A tyrosine on a β-strand, with a phenylalanine and a loop proline nearby, marked the site where a nanobody was modelled against the crossover junction endodeoxyribonuclease RusA from Oceanospirillales. All structures and changes in binding were computed, and none was measured.

Target sequence: MIEFSIPFPPSVNNITAVAKGRKIMSKRGRQFKKDAVAAIKPQYRGPVQTGRLALRLTLYPPCRRKRDIDNYSKGVLDAITAANVWADDELVDDIRVIRGPVVKGGACFVEISKFEGMS

Starting nanobody: QWQLVESGGGLVQAGGSLRLSCTASGFKLGRNPVGWYRQTAGNEREWVALIFTNGSALYADSVKGRFTISRDNAKNTVYLQMNSLKPEDTAVYYCTADVLREDSPTRDQYWGQGTPVTVSS

A model of the two together, with the target as the first chain:
């Protein structure tokens, strides 16, 4: 079981911006990725994962504003990849996203385990 | 049968200290994030501290440097050490755990009954 905490991710709509007709990473997306990678490195020093994986995310929202929790995983997957925790997020076969209670400033808890298969 | 029980609250003078305890029965706290929240009459619960399974912790700005959250897995207990208490720390303090059951892919959120803390000026 691999476990670590990161900052609360931006929604998928806030990770990208449009410049000159192309999608690029937004300022918010770049800052989150930088901050998340910096948070992960002291919490995980193990090998790059290459097998099939299950991922659980617990989102601690910064306030009670309505949020669709399925919009908050993409930035997390990108940051985990950038931190060299796993070889590629394609390895993730099972993802769970859970709403936790409000934490001022927000937080996200990440759990990564081997995917055991369904059948 | 699954429950969280807070203890250690009471009356204390400003500048004093208290240690709150949160003990679980029926499940292991050491495999779950655990948080402390507080509530004053007529207000929503306010987050105070959160400890993750790897031992890292987060604190609300209002308590940083004064409060410390810690975990004793042998006793199945999480503590909140509260130092330099202020009258504005007066509240009912609750612990919560987001429990991942071995037979379930989801986390269940459990709350204790609360322990009252009064800080007199």
């Amino acid at each position: 079981m691999i476990e670590f905490s990161i900052p609360f991710p931006p929604s998928v709509n806030n990770i990208t911006a449009v410049a000159k007709g192309r999608k690029i990473m937004s300022k918010r997306g770049r800052q989150f990725k930088k901050d998340a990678v910096a948070a992960i490195k002291p919490q995980y020093r193990g090998p790059v994962q290459t097998g099939r994986l299950a991922l659980r995310l617990t989102l601690y929202p910064p306030c009670r504003r309505k949020r669709d929790i399925d919009n908050y995983s993409k930035g997390v997957l990108d940051a985990i990849t950038a931190a060299n925790v796993w070889a590629d997020d394609e390895l993730v076969d099972d993802i769970r996203v859970i709403r936790g209670p409000v934490v001022k400033g927000g937080a996200c808890f990440v759990e990564i385990s081997k995917f055991e298969g369904m059948s | 049968q699954w429950q969280l029980v807070e203890s250690g609250g009471g009356l204390v003078q400003a500048g004093g200290s208290l240690r709150l305890s949160c003990t679980a029965s029926g499940f292991k706290l050491g495999r779950n994030p655990v948080g402390w929240y507080r509530q004053t009459a007529g207000n929503e619960r306010e987050w105070v501290a959160l400890i993750f399974t790897n031992g890292s912790a987060l604190y609300a700005d209002s308590v940083k440097g004064r409060f410390t959250i810690s975990r004793d897995n042998a006793k199945n207990t999480v503590y909140l050490q509260m130092n330099s208490l202020k009258p504005e720390d007066t509240a009912v303090y609750y612990c919560t755990a987001d429990v991942l059951r071995e037979d379930s892919p989801t986390r269940d959120q459990y709350w204790g009954q609360g322990t009252p803390v009064t800080v007199s000026s």

Residues were numbered sequentially along each chain, without an antibody scheme. Initially, binder L50 rested on that tyrosine, target Y60. Also in CDR2, F52 covered target S5 and F109, while T53 and N54 hydrogen-bonded to target E3 and Q43, respectively. CDR3 reached target R56, I98, P101 and E111, and framework E44 paired with target R64. Each nanobody variant was compared with the parent, the best design up to that point.

The swap F52->S was predicted to impair binding. The phenyl ring had lain across target S5 and F109, and with serine in its place the complex could not be modelled reliably. A small hydroxyl side chain probably left too much of this patch uncovered.

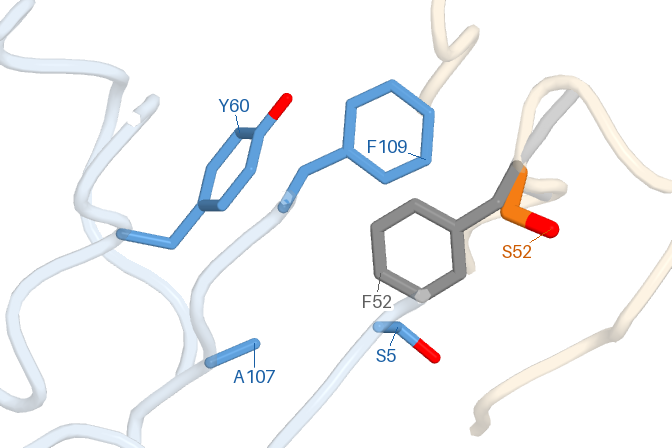
F52->S is overlaid on the parent's pose near target S5, Y60, A107 and F109, with the old side chain gray, the new one orange and target residues blue. In every panel, a dashed line is a polar contact in that particular model; the text follows the consensus of the predictions, so the two can differ.

A variant combining L50->I, D98->L and R107->G ranked worse. In the parent, L50 leaned on target Y60, D98 grazed target Y60 and P101, and R107 lay against target I98 while forming a salt bridge with target E111. No dependable pose emerged. Glycine could supply neither of the arginine's interactions, but its effect was not separated from the others.

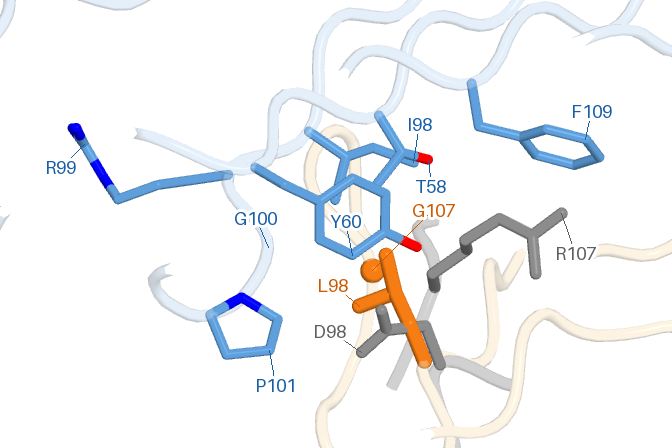
D98->L and R107->G are superimposed on the parent's pose beside target T58, Y60, I98 and P101.

Predicted affinity decreased with R31->Y, T53->M and L100->Y. Binder R31 had no stable partner, whereas T53 bonded to target E3 and touched target F109, and L100 lay along target R56. The variant's placement was uncertain, so loss of the threonine hydroxyl and crowding by larger side chains remained only possible causes.

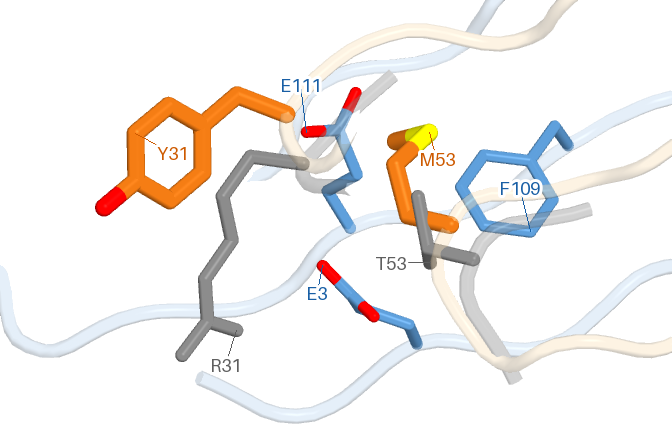
T53->M and R31->Y are shown with target E3, F109 and E111.

Together, V34->M, T106->E and Q109->L were predicted to improve binding, and this variant became the parent. None of the new side chains held a steady contact, although binder Q109 had touched target P101. Elsewhere, binder F52 gained packing against target Y60, N54 against target F109 and L100 against target R96, while P33 lost its contact with target F109. The benefit may have come indirectly from the way the loops settled, and it could not be assigned to any one swap.

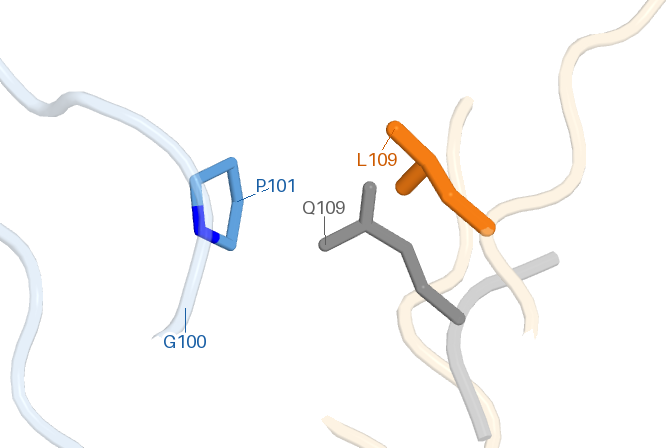
Q109->L is shown beside target G100 and P101.

With F52->H, the nanobody was expected to be a much weaker binder. The phenylalanine now spanned target S5, Y60 and F109, and the histidine variant had no reliable pose. Histidine is aromatic too, but its smaller, more polar ring was probably a poor match for the target's aromatic pair.

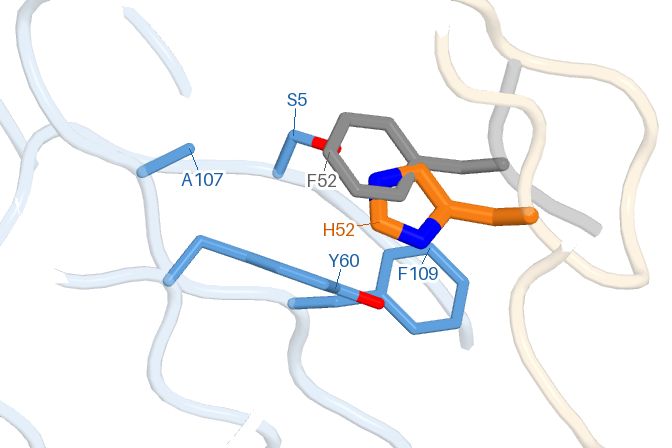
F52->H is shown among target S5, Y60, A107 and F109.

The combination of P33->A, F52->Y and S104->Y was predicted to be harmless but no help, and the parent was kept. Binder Y52 retained the packing on target S5, Y60 and F109, suggesting that a six-membered aromatic ring suited this patch. A33 skimmed target Y60 as the proline had, and Y104 lost the serine's marginal contact with target R96. The pose shifted, removing the hydrogen bonds from binder N54 to target E3 and Q43 and the packing of binder D98 on target P101.

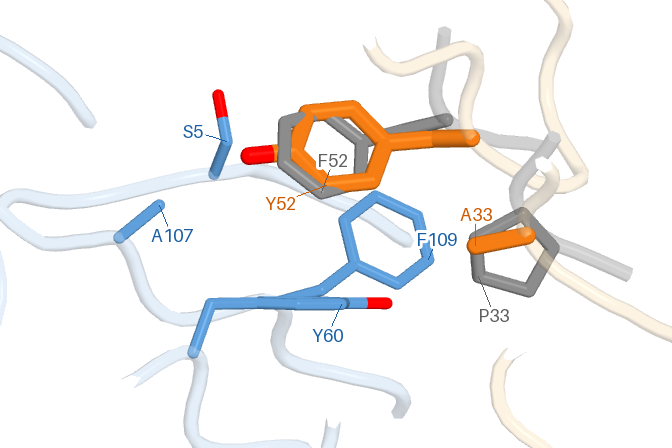
F52->Y and P33->A appear with target S5, Y60, A107 and F109.

On its own, N54->H ranked worse. The asparagine had hydrogen-bonded to target Q43 and the backbone of target E3, while resting against target E3 and F109. The variant could not be placed with confidence. A bulkier ring plausibly failed to reproduce the bonding geometry of the compact amide.

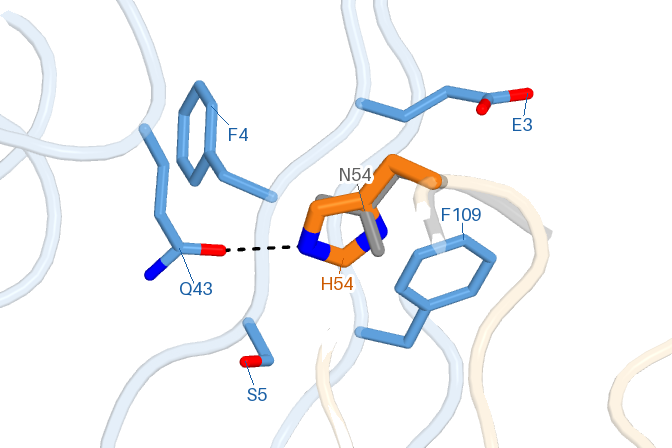
N54->H is shown near target E3, F4, S5, Q43 and F109.

In CDR3, L100->D was predicted to be harmful. The leucine had nestled against target R56, R96 and I98, and no trustworthy pose was found with aspartate. Although arginines might seem to invite an acid, their side chains also offer hydrocarbon surface, which together with the isoleucine apparently favored a nonpolar partner.

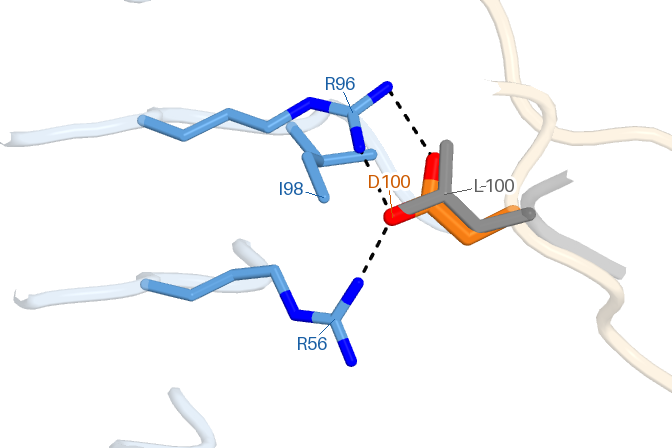
L100->D is shown with target R56, R96 and I98.

In CDR2, L58->D sharply decreased predicted affinity. The leucine had only brushed target A107, and the variant's pose was unresolved, so the contacts did not explain the size of the loss. The cost of stripping water from a carboxylate near the interface was one possibility.

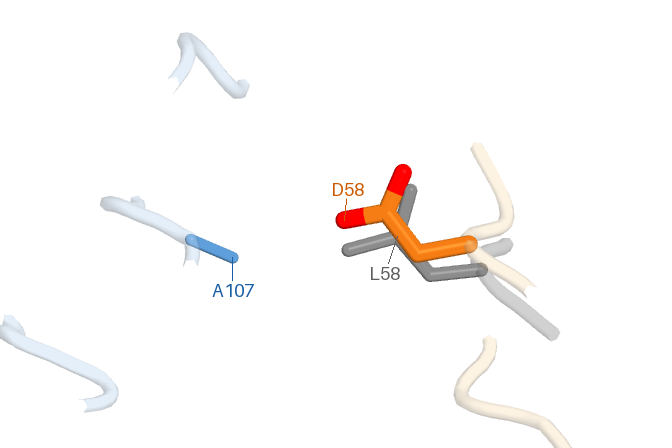
L58->D is shown next to target A107.

The variant carrying F52->S, N54->Y and R107->T ranked far worse. It replaced the ring over target S5, Y60 and F109, the amide bonded to target E3 and Q43, and the long side chain against target I98. No convincing complex was obtained. The serine swap had already been unfavorable alone, and the other swaps may have added to the damage.

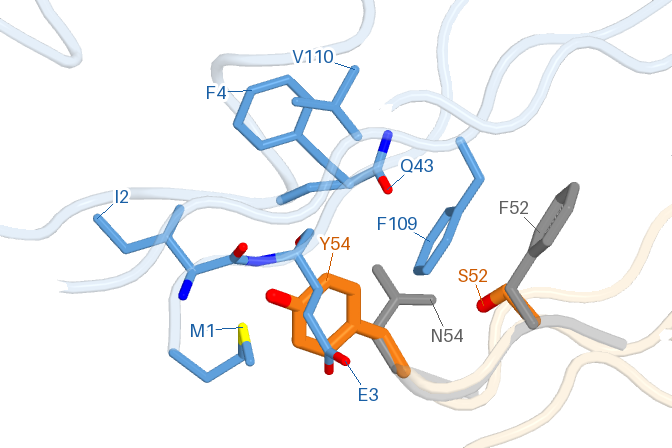
N54->Y and F52->S are overlaid on the parent's pose near target E3, F4, Q43 and F109.

The swap R107->K was predicted to impair binding. Lysine kept the arginine's packing on target I98 and added a hydrogen bond to target T58, but binder L100 lost contact with target R96. Preserving the charge was evidently insufficient, perhaps because arginine also helped to position the rest of CDR3.

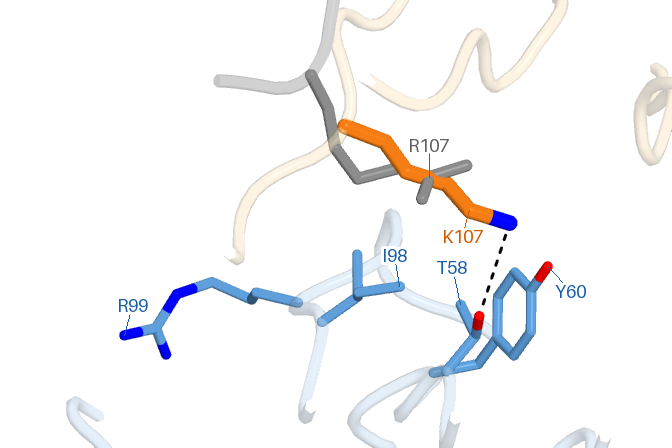
R107->K appears beside target T58, Y60, I98 and R99.

L100->M was expected to give a weaker binder. Methionine still reached target R96 and I98 but gave up the leucine's contact with target R56. Alongside the aspartate result, this suggested that the position depended on leucine's branched shape as well as its nonpolar character.

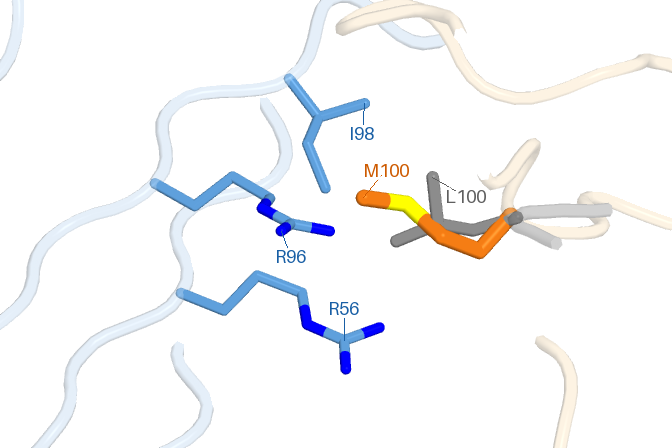
L100->M is shown against target R56, R96 and I98.

The pair K28->T and V99->I ranked better and was carried forward. Neither position engaged the target steadily before or after, and binder R107 lost its packing on target I98, so direct contacts at the swapped positions did not account for the gain. Removing a positive charge or adjusting a loop's shape could have contributed, but neither swap was tested alone.

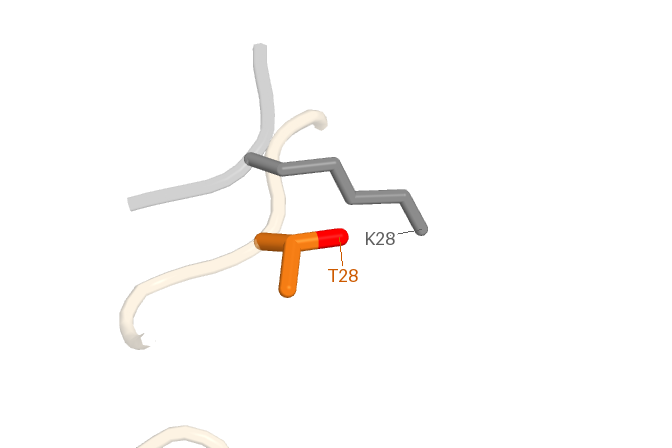
K28->T is shown with no target residue close enough to be drawn.

Predicted affinity was essentially unchanged by T53->P, D98->E and R107->Y, and the variant was not retained. P53 traded a hydrogen bond to target E3 for packing on target F109. E98 kept the aspartate's bond to target Y60 and its contact with target P101, and also packed against that tyrosine.

In this parent, R107 had hydrogen-bonded to target T58 and formed a salt bridge with target E111, while sitting near the like charge of target R56. Y107 instead bonded to target R56 and lay on target T58, I98 and G100, preserving a backbone bond with target R99. Binder E106 gained a salt bridge to target R99, but L100 slipped off target R56 and R96, and S104 lost its backbone bond to target R96. Gains and losses may have cancelled.

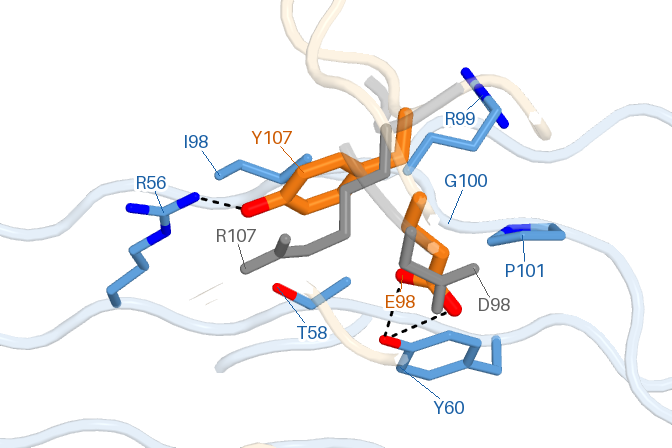
R107->Y and D98->E are shown with target R56, T58, Y60, I98, R99 and P101.

Alone, D98->E was predicted to improve binding greatly, and it was adopted into the parent. Glutamate again maintained the hydrogen bond to target Y60 and the contact with target P101 while adding packing on the tyrosine. Its extra methylene probably let it lie against the ring without sacrificing the polar interaction. By inference, the proline and tyrosine swaps in the preceding variant had, between them, offset this benefit.

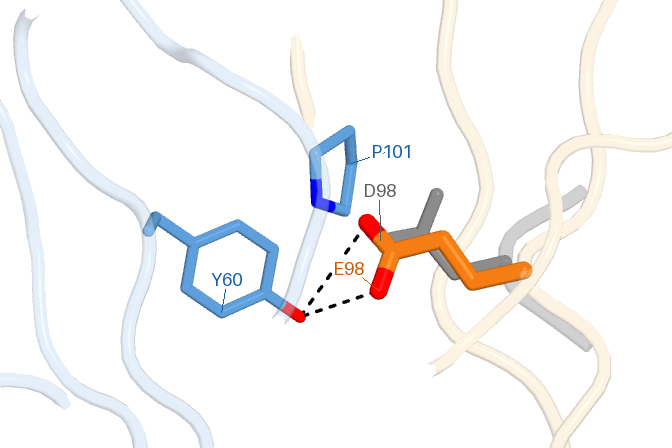
D98->E is shown beside target Y60 and P101.

A variant with T53->P, L58->R and L109->Q ranked about level with the parent, which was kept. P53 again exchanged the bond to target E3 for contact with target F109, from which binder N54 withdrew. R58 hydrogen-bonded to the backbone of target I6, where leucine had only grazed target V103 and A107. Binder L109 by now rested on target P101, and glutamine did the same. Position 58 thus seemed to accommodate a long basic side chain better than a short acid, at least in this combination.

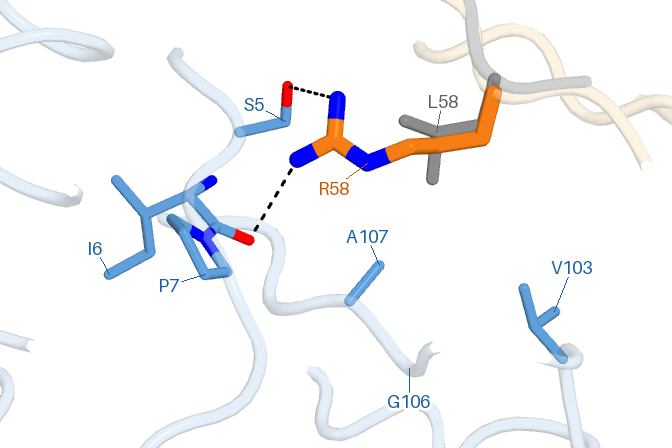
L58->R appears near target S5, I6, P7, V103 and A107.

Combining F52->L with L100->E was predicted to be very harmful. L52 still touched target Y60 and F109 but no longer reached target S5. E100 formed a salt bridge with target R56 in place of the leucine's packing on target R56, R96 and I98. Binder P105 gained contact with target I69, but hydrogen bonds were lost from binder S56, S104 and R107 to target S5, R96 and T58, respectively. The new ion pair apparently could not repay these losses, although each swap's share was unknown.

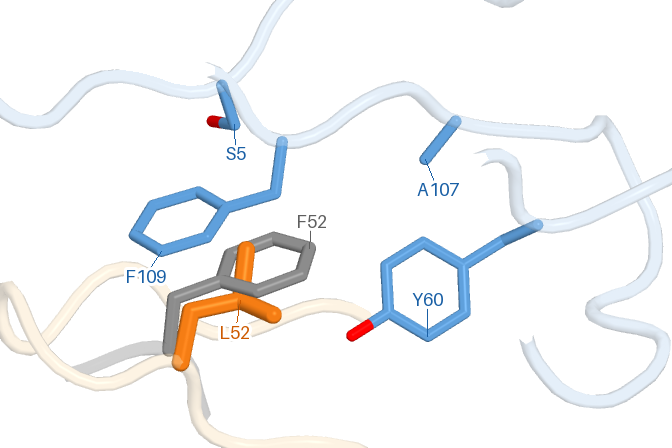
F52->L is shown among target S5, Y60, A107 and F109.

The best design overall carried K28->T, V34->M, D98->E, V99->I, T106->E and Q109->L. It ranked far better than the starting nanobody, and its interface was predicted with confidence.

Final nanobody: QWQLVESGGGLVQAGGSLRLSCTASGFTLGRNPMGWYRQTAGNEREWVALIFTNGSALYADSVKGRFTISRDNAKNTVYLQMNSLKPEDTAVYYCTAEILREDSPERDLYWGQGTPVTVSS

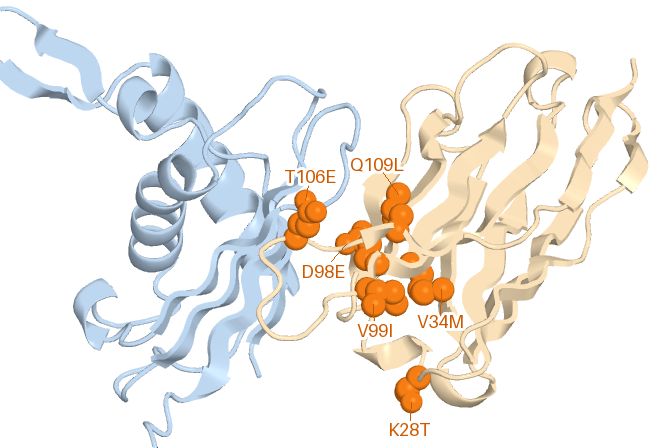
The whole final complex is shown with the target pale blue, the binder pale orange and the side chains that differ from the start as orange spheres.

Overall, the predictions favored a binder that enclosed target Y60 and F109. This called for a six-membered aromatic ring at binder position 52, with L50 alongside, and a glutamate at 98 long enough both to bond to the tyrosine and to pack against it. They also favored a compact amide at 54 for target E3 and Q43, leucine at 100 against target R56, R96 and I98, and arginine at 107 for target T58 and E111, although tyrosine at 107 was tolerated in combination. Supporting contacts in the final model included hydrogen bonds from binder T53 and S56, backbone pairing between CDR3 and target R99, and the salt bridge from binder E44 to target R64. The predictions argued against serine or histidine at 52, histidine at 54, aspartate at 58, lysine at 107, and methionine or an acid at 100, despite the target arginines nearby.